Designing a minibinder against a ribonuclease P protein

A phenylalanine lay exposed on a helix of the ribonuclease P protein component from Spirochaetales, in a hydrophobic patch ringed by arginines and lysines. This was the site for a 91-residue minibinder. Every structure and outcome we will look at came from a predictive model, and nothing was measured in the laboratory.

The target sequence was: MGTDLVRTGRFTREERIKRSADIQNLFKTGKRVGVSGAKMFVLPNNTDKNRIAFTLPRGYGNAVERNRSKRVSREAYRYFKAFLNTGYDMIFLVYPGNDSFRTRCAQFRYLCQKAGILSL

The binder began as: QIYFDEYGFRVRGTKQEAINFGLDFLQKRLDDDEEDEEDIETLLYFYLSLEEYFEKQSGGAPDDEVVDLYLSREEFDQILAEAEAEAKKDQ

Here is the predicted structure of the unmutated complex.
């Protein structure tokens, strides 16, 4: 039974980290994993749902480049989210470099595997 | 070891320990009662800027090395203002 992910696959408000305290806890106590060009912070959130924030370092590029990169990151997350263990807050950080969807997916997959939250 | 002076704080510790105290200092400036995407974006940029600041101040010291690190009130305010400006550009 298939779902049209393009039509339903927006990054929803419930998947956003909404409080600054939760972001600070991720930065202070989260598990840190890295690969070439990307980093992830991961922390259990005591719920049955995943939440994620996407970010880029200062000087990543102009507004168009930054918005495109965040969109590519959201699409990678949407591709993998059904295959993640639930109950985690995440920050996905991407550095300047290869911005293709294929590369972003490889980065996201490896980070989730390293963090121990990939159910595949 | 952490020392406060009237214009900032000094940390003898790892880069992450200094970052954590900078984040604690920022928490006093945030409105904890409201969810705000601009505040989240500001915090994300602030963390990354603070990480870069202490990386540069330490001369690229290893993550587990204890070093002397300092963040003045003026430099804290500048980093925060830059993070706020970056967050507004993403609006």
């Amino acid at each position: 039974m298939g779902t049209d992910l393009v039509r339903t696959g927006r990054f929803t408000r419930e998947e956003r980290i909404k409080r600054s305290a939760d972001i600070q806890n991720l930065f202070k106590t989260g598990k840190r994993v890295g690969v070439s060009g990307a980093k992830m912070f991961v922390l259990p959130n005591n719920t049955d749902k995943n939440r994620i924030a996407f970010t880029l370092p200062r000087g990543y590029g102009n507004a168009v480049e930054r918005n495109r990169s965040k969109r590519v990151s959201r699409e990678a997350y949407r591709y993998f989210k059904a295959f993640l263990n639930t109950g985690y807050d995440m920050i996905f950080l991407v550095y300047p470099g290869n911005d293709s969807f294929r590369t972003r997916c490889a980065q996201f997959r490896y980070l989730c595997q390293k963090a121990g939250i990939l159910s595949l | 070891q952490i020392y406060f002076d009237e214009y900032g704080f000094r940390v003898r510790g790892t880069k992450q320990e200094a970052i954590n105290f900078g984040l604690d200092f920022l928490q006093k400036r945030l409105d904890d009662d409201e969810e705000d995407e601009e505040d989240i974006e500001t915090l994300l940029y602030f963390y990354l800027s603070l990480e870069e600041y202490f990386e540069k101040q330490s001369g690229g010291a290893p993550d587990d090395e204890v070093v002397d690190l300092y963040l003045s009130r003026e430099e804290f305010d500048q980093i925060l203002a830059e993070a706020e400006a970056e967050a507004k550009k993403d609006q």

The binder's second helix laid Ile40, Leu43, Leu44, Tyr47 and Leu48 across the patch around that phenylalanine, target Phe27. Its first and third helices reached the charged rim. Each step mutated the working design, meaning the best one so far.

We begin with L44I+E51Q, which was predicted to be tolerated, without benefit. Isoleucine kept the leucine's contacts with target Ile23, Phe27 and Thr55 but missed Ile91, while glutamine only grazed target Lys39, where glutamate had formed a salt bridge. Neither lost contact seemed essential, and the working design stayed as it was.

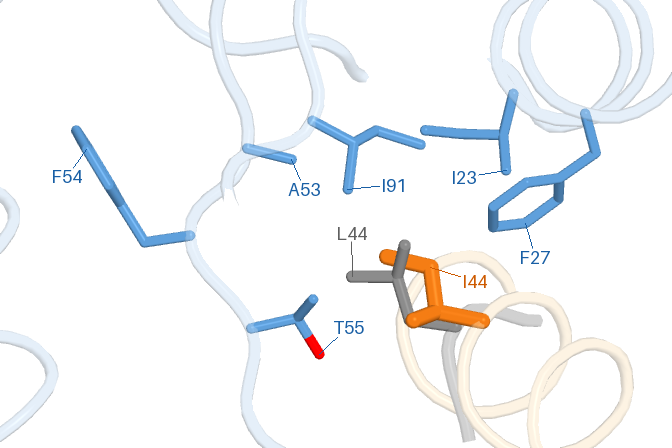
L44I among target Ile23, Phe27, Thr55 and Ile91, with the old side chain gray, the new one orange and the target's residues blue. In every panel, a dashed line is a polar contact in that particular model; the text goes by what most predictions agree on, which may be fewer bonds.

N20A was disfavored by the calculation. The asparagine, on the first helix, had rested against target Lys28, and alanine may have been too short to replace it. The model could not place this variant reliably, so that reading rests on the old contact.

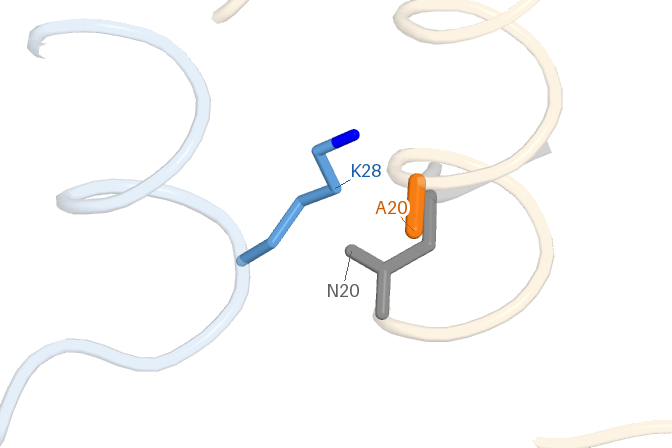
N20A beside target Lys28.

With E35H+E41K, predicted affinity hardly moved, and the pair was set aside. In the binder's loop, histidine gave up a salt bridge to target Arg13, touched Ser20 and made a backbone hydrogen bond with Lys18. On the second helix, a bridge to target Lys70 became a meeting of like charges. New loop contacts may have offset that cost.

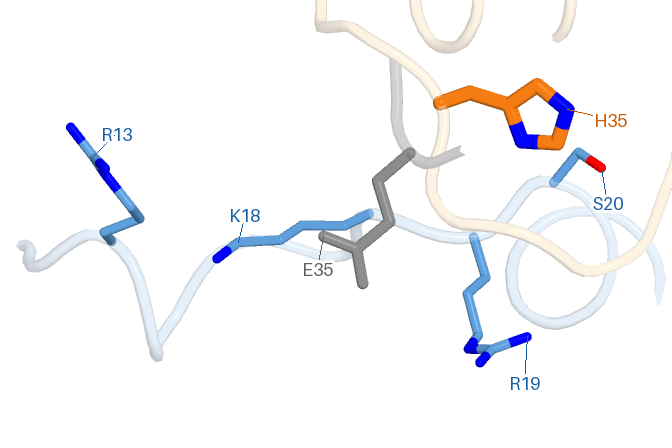
E35H near target Arg13, Lys18, Arg19 and Ser20.

L23D was expected to reduce affinity. This first-helix leucine had packed against target Lys28, and with aspartate no dependable binding mode emerged. An acid might seem a natural partner for lysine, but the useful surface here was probably the lysine's hydrocarbon stem.

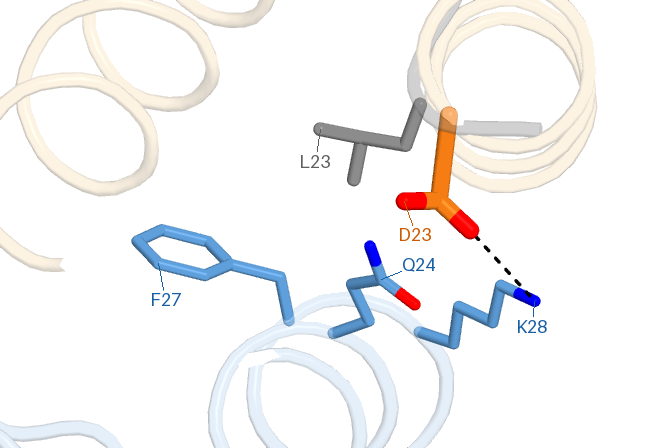
L23D with target Gln24, Phe27 and Lys28.

The next step, D90E, was computed to be neutral and was not kept. From the third helix, either acid bridged to target Arg66 and Lys70, whose flexible side chains presumably absorbed the extra length.

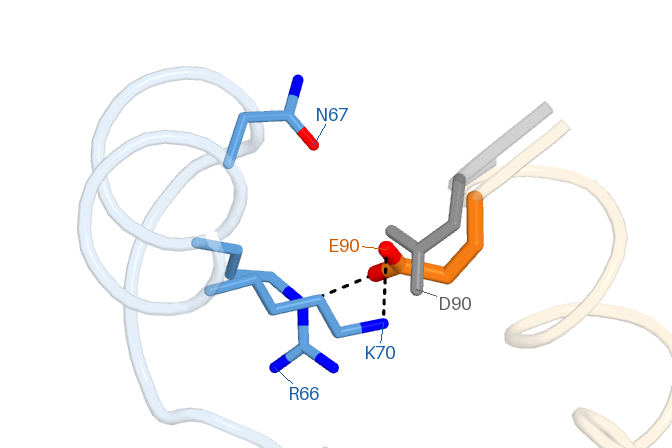
D90E facing target Arg66, Asn67 and Lys70.

L44R was predicted to be severely damaging. The leucine had occupied the middle of the patch, against target Ile23, Phe27, Thr55 and Ile91, and the variant had no convincing placement. Burying a charge among those residues, on an already positive target, was likely too costly.

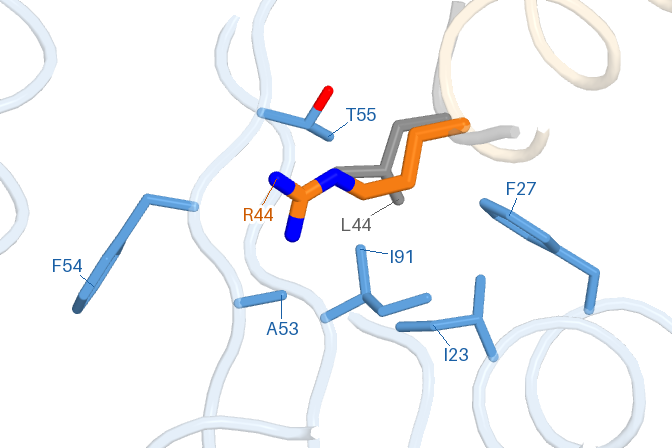
L44R amid target Ile23, Phe27, Thr55 and Ile91.

The calculation disfavored I40Q+Y47I. Binder Ile40 had lain along target Lys18, Arg19, Ser20 and Ile23, while the tyrosine had met target Phe27 and Phe41. The new complex was too uncertain to read. Added polarity at one position or the missing ring at the other could have been responsible.

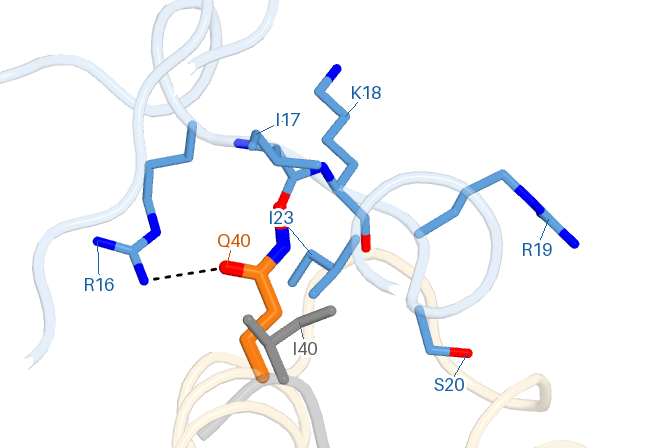
I40Q alongside target Lys18, Arg19, Ser20 and Ile23.

L23F+L44F was computed to be unfavorable. One leucine had leaned on target Lys28 and the other on the central patch, and with two phenylalanines the binder's position became doubtful. Hydrophobicity was preserved, which suggests that shape mattered at one or both sites.

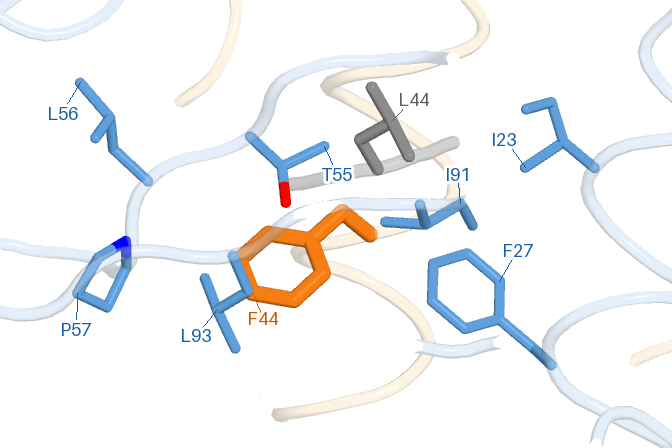
L44F surrounded by target Ile23, Phe27, Thr55, Ile91 and Leu93.

Y45E left expected affinity about the same and was not carried forward. The second-helix tyrosine had packed against target Arg66 and hydrogen-bonded to it. Glutamate formed a salt bridge with the same arginine, apparently a fair exchange.

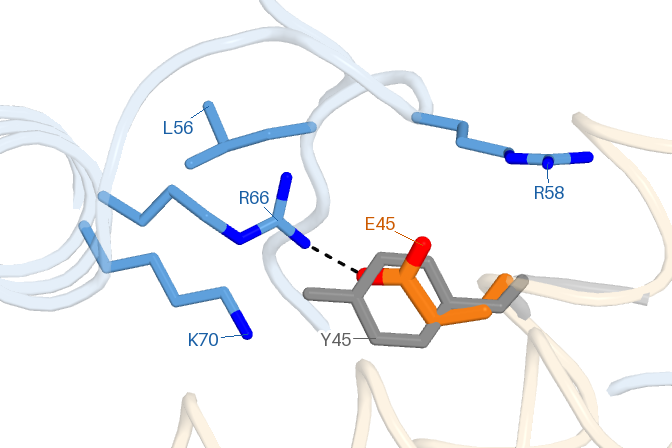
Y45E near target Arg58, Arg66 and Lys70.

Q27Y was neither favored nor disfavored by the calculation. The first-helix glutamine had touched target Gln24, whereas tyrosine found no lasting partner, so that contact seemed to contribute little. The starting sequence remained the working design.

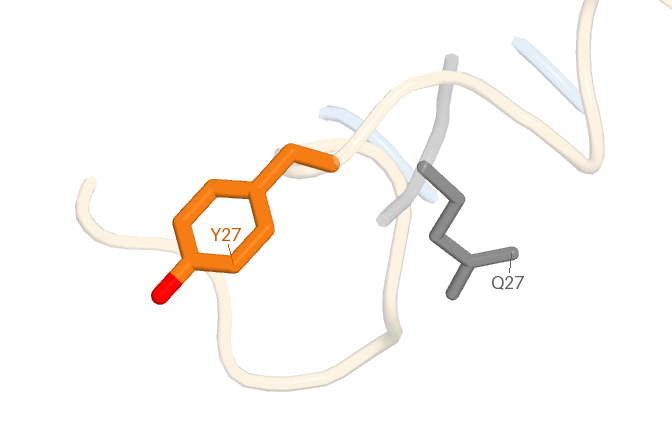
Q27Y, with the old binder laid onto the new pose and no target residue close enough to draw.

D39K was predicted to be advantageous and entered the working design. Neither side chain at this second-helix position made steady contact with the target, and binder Tyr45 lost its hold on target Arg66, so the contacts did not explain the gain. Possibly lysine eased repulsion within a very acidic stretch of the binder.

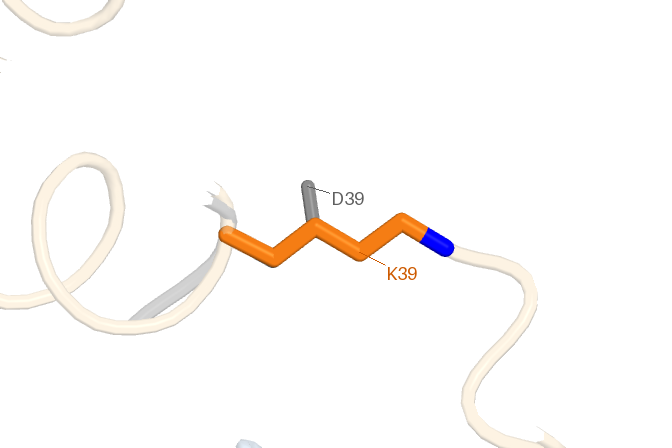
D39K, with no target residue near enough to be shown.

L23H was expected to reduce affinity sharply. In the working design, the leucine had packed against target Lys28 and made a backbone hydrogen bond to Gln24. Histidine merely touched Gln24, and hydrogen bonds from binder Gln16 and Gln27 to the target disappeared too. As with aspartate, a more polar residue seemed a poor substitute for leucine.

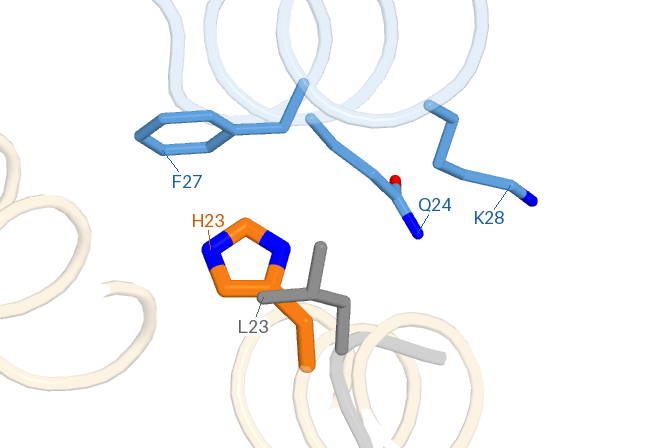
L23H beside target Gln24, Phe27 and Lys28.

Y47L+L48K was strongly disfavored by the calculation. The tyrosine had covered target Phe27 and Phe41, and binder Leu48 had met target Leu56, Pro57 and Leu93. No trustworthy arrangement remained. Removing a ring and bringing a charge to a nonpolar surface could each have hurt, and this step did not separate them.

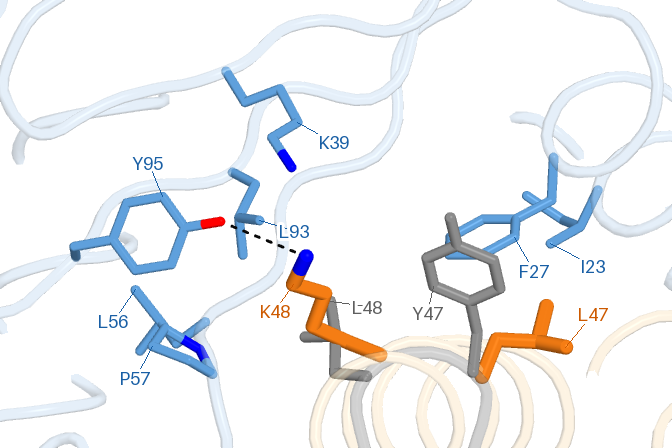
Y47L+L48K with target Phe27, Leu56, Pro57 and Leu93.

D24W+D32I was computed to be highly unfavorable. On the first helix, Asp24 had formed a salt bridge with target Lys28, and in the binder's loop Asp32 had hydrogen-bonded to the backbone and side chain of target Ser20. The variant's placement was unresolved, but these hydrophobic side chains were unlikely to replace either interaction.

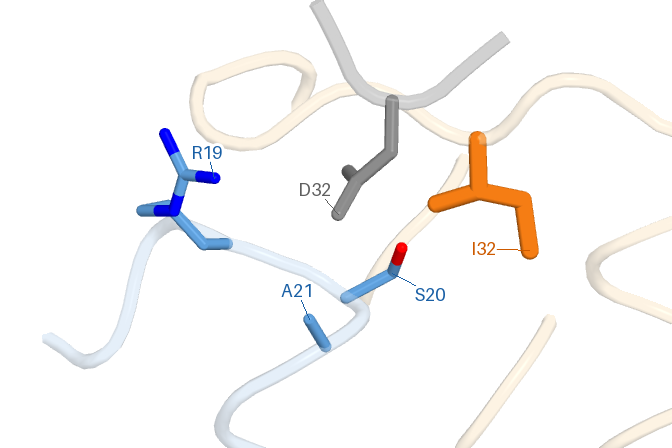
D32I near target Arg19, Ser20 and Ala21, with the variant laid onto the earlier design's pose.

L43S was expected to enhance affinity, and it joined D39K in the working design. Leucine had touched target Ser20, Ile23 and Gln24, while serine touched only Ile23. Among other shifts, binder Leu26 now reached target Gln24 and binder Gln27 reached target Ala21. A smaller residue may have let the helices settle more comfortably.

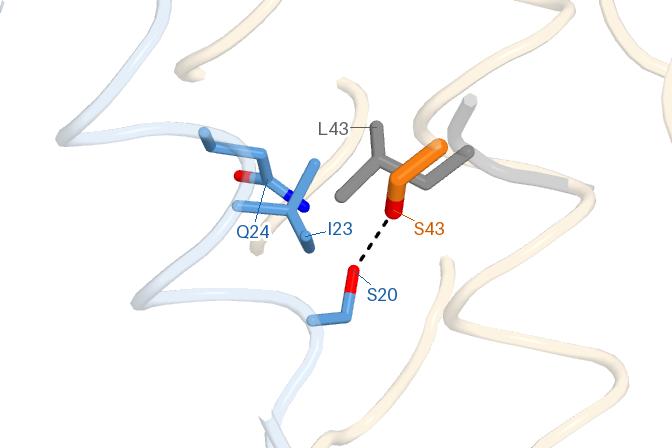
L43S opposite target Ser20, Ile23 and Gln24.

Y47W was predicted to be very damaging. Tryptophan kept the packing against target Phe27 and Phe41 and added Leu93, but lost the tyrosine's hydrogen bond to target Arg32. Binder Ser49 and Glu51 even gained polar contacts. The missing hydroxyl or the larger ring may have mattered, though the contacts hardly accounted for so large a drop.

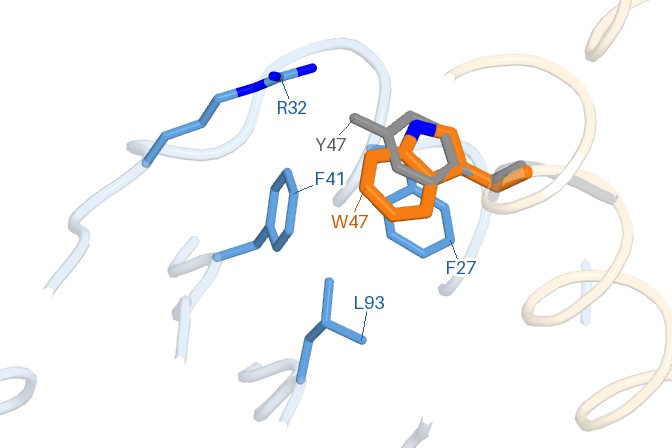
Y47W among target Phe27, Arg32, Phe41 and Leu93.

For D24Y, the computed outcome was unfavorable. The salt bridge to target Lys28 vanished and tyrosine made no persistent contact in its place, while binder Asp90 also lost its bridge to target Arg66. Tested alone this time, the acid at position 24 appeared worth keeping.

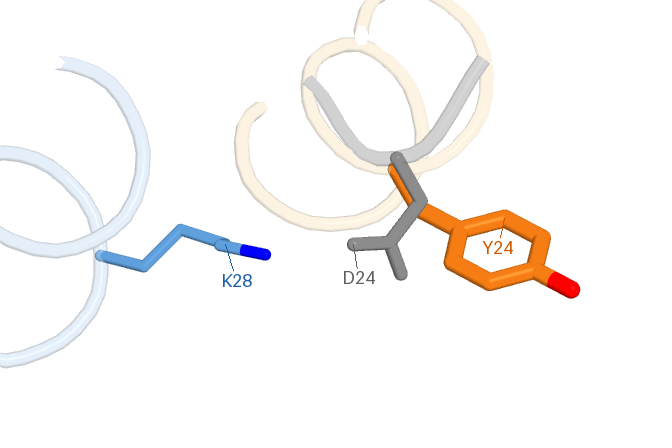
D24Y next to target Lys28.

I40V+S43T was favored by the calculation and was kept. Valine preserved the isoleucine's contacts with target Lys18, Arg19 and Ile23, and threonine stayed on Ile23 while adding a hydrogen bond to target Ser20. The first helix lost the contacts gained with serine, but binder Glu35, Asp36 and Glu37 made new ones with target Lys18 and Arg19. A closer fit along that loop may explain the result, though neither mutation can be credited alone.

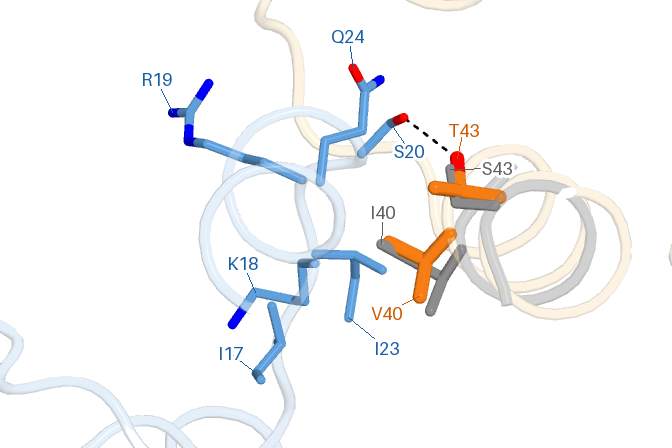
I40V+S43T against target Lys18, Arg19, Ser20 and Ile23.

That design was the best overall. It differed from the start by D39K+I40V+L43T and was predicted to be far more favorable.

Its sequence was: QIYFDEYGFRVRGTKQEAINFGLDFLQKRLDDDEEDEEKVETTLYFYLSLEEYFEKQSGGAPDDEVVDLYLSREEFDQILAEAEAEAKKDQ

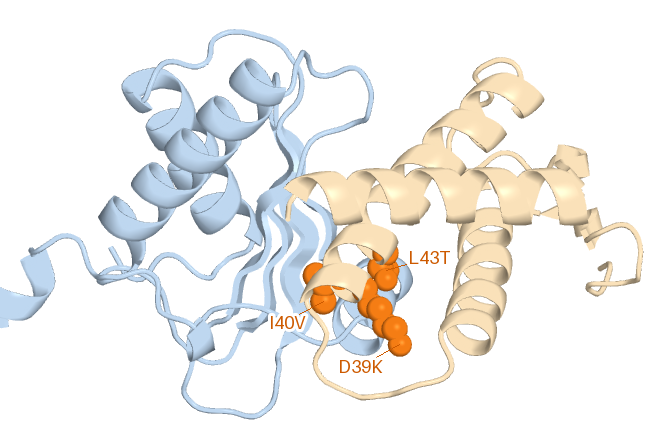
The whole final complex, with the target pale blue, the binder pale orange and the side chains that differ from the start as orange spheres.

So what did this target want from a binder? The predictions favored a well-fitted hydrophobic face on the second helix: leucine or isoleucine at 44 against target Ile23 and Phe27, tyrosine at 47 over target Phe27 and Phe41, and probably leucine at 48 beside target Leu93. Toward the target's Lys18 loop they favored a small polar residue at 43, best as threonine paired with valine at 40, along with lysine at binder position 39, just outside the interface. On the first helix, they favored keeping Asn20, Leu23 and Asp24 gathered around target Lys28.

The calculations were more forgiving at binder positions 27, 35, 41, 45, 51 and 90, even when a salt bridge was lost. They argued against positive charge on the central patch, bulkier rings in that region, polar replacements for binder Leu23, and removal of the acid facing target Lys28.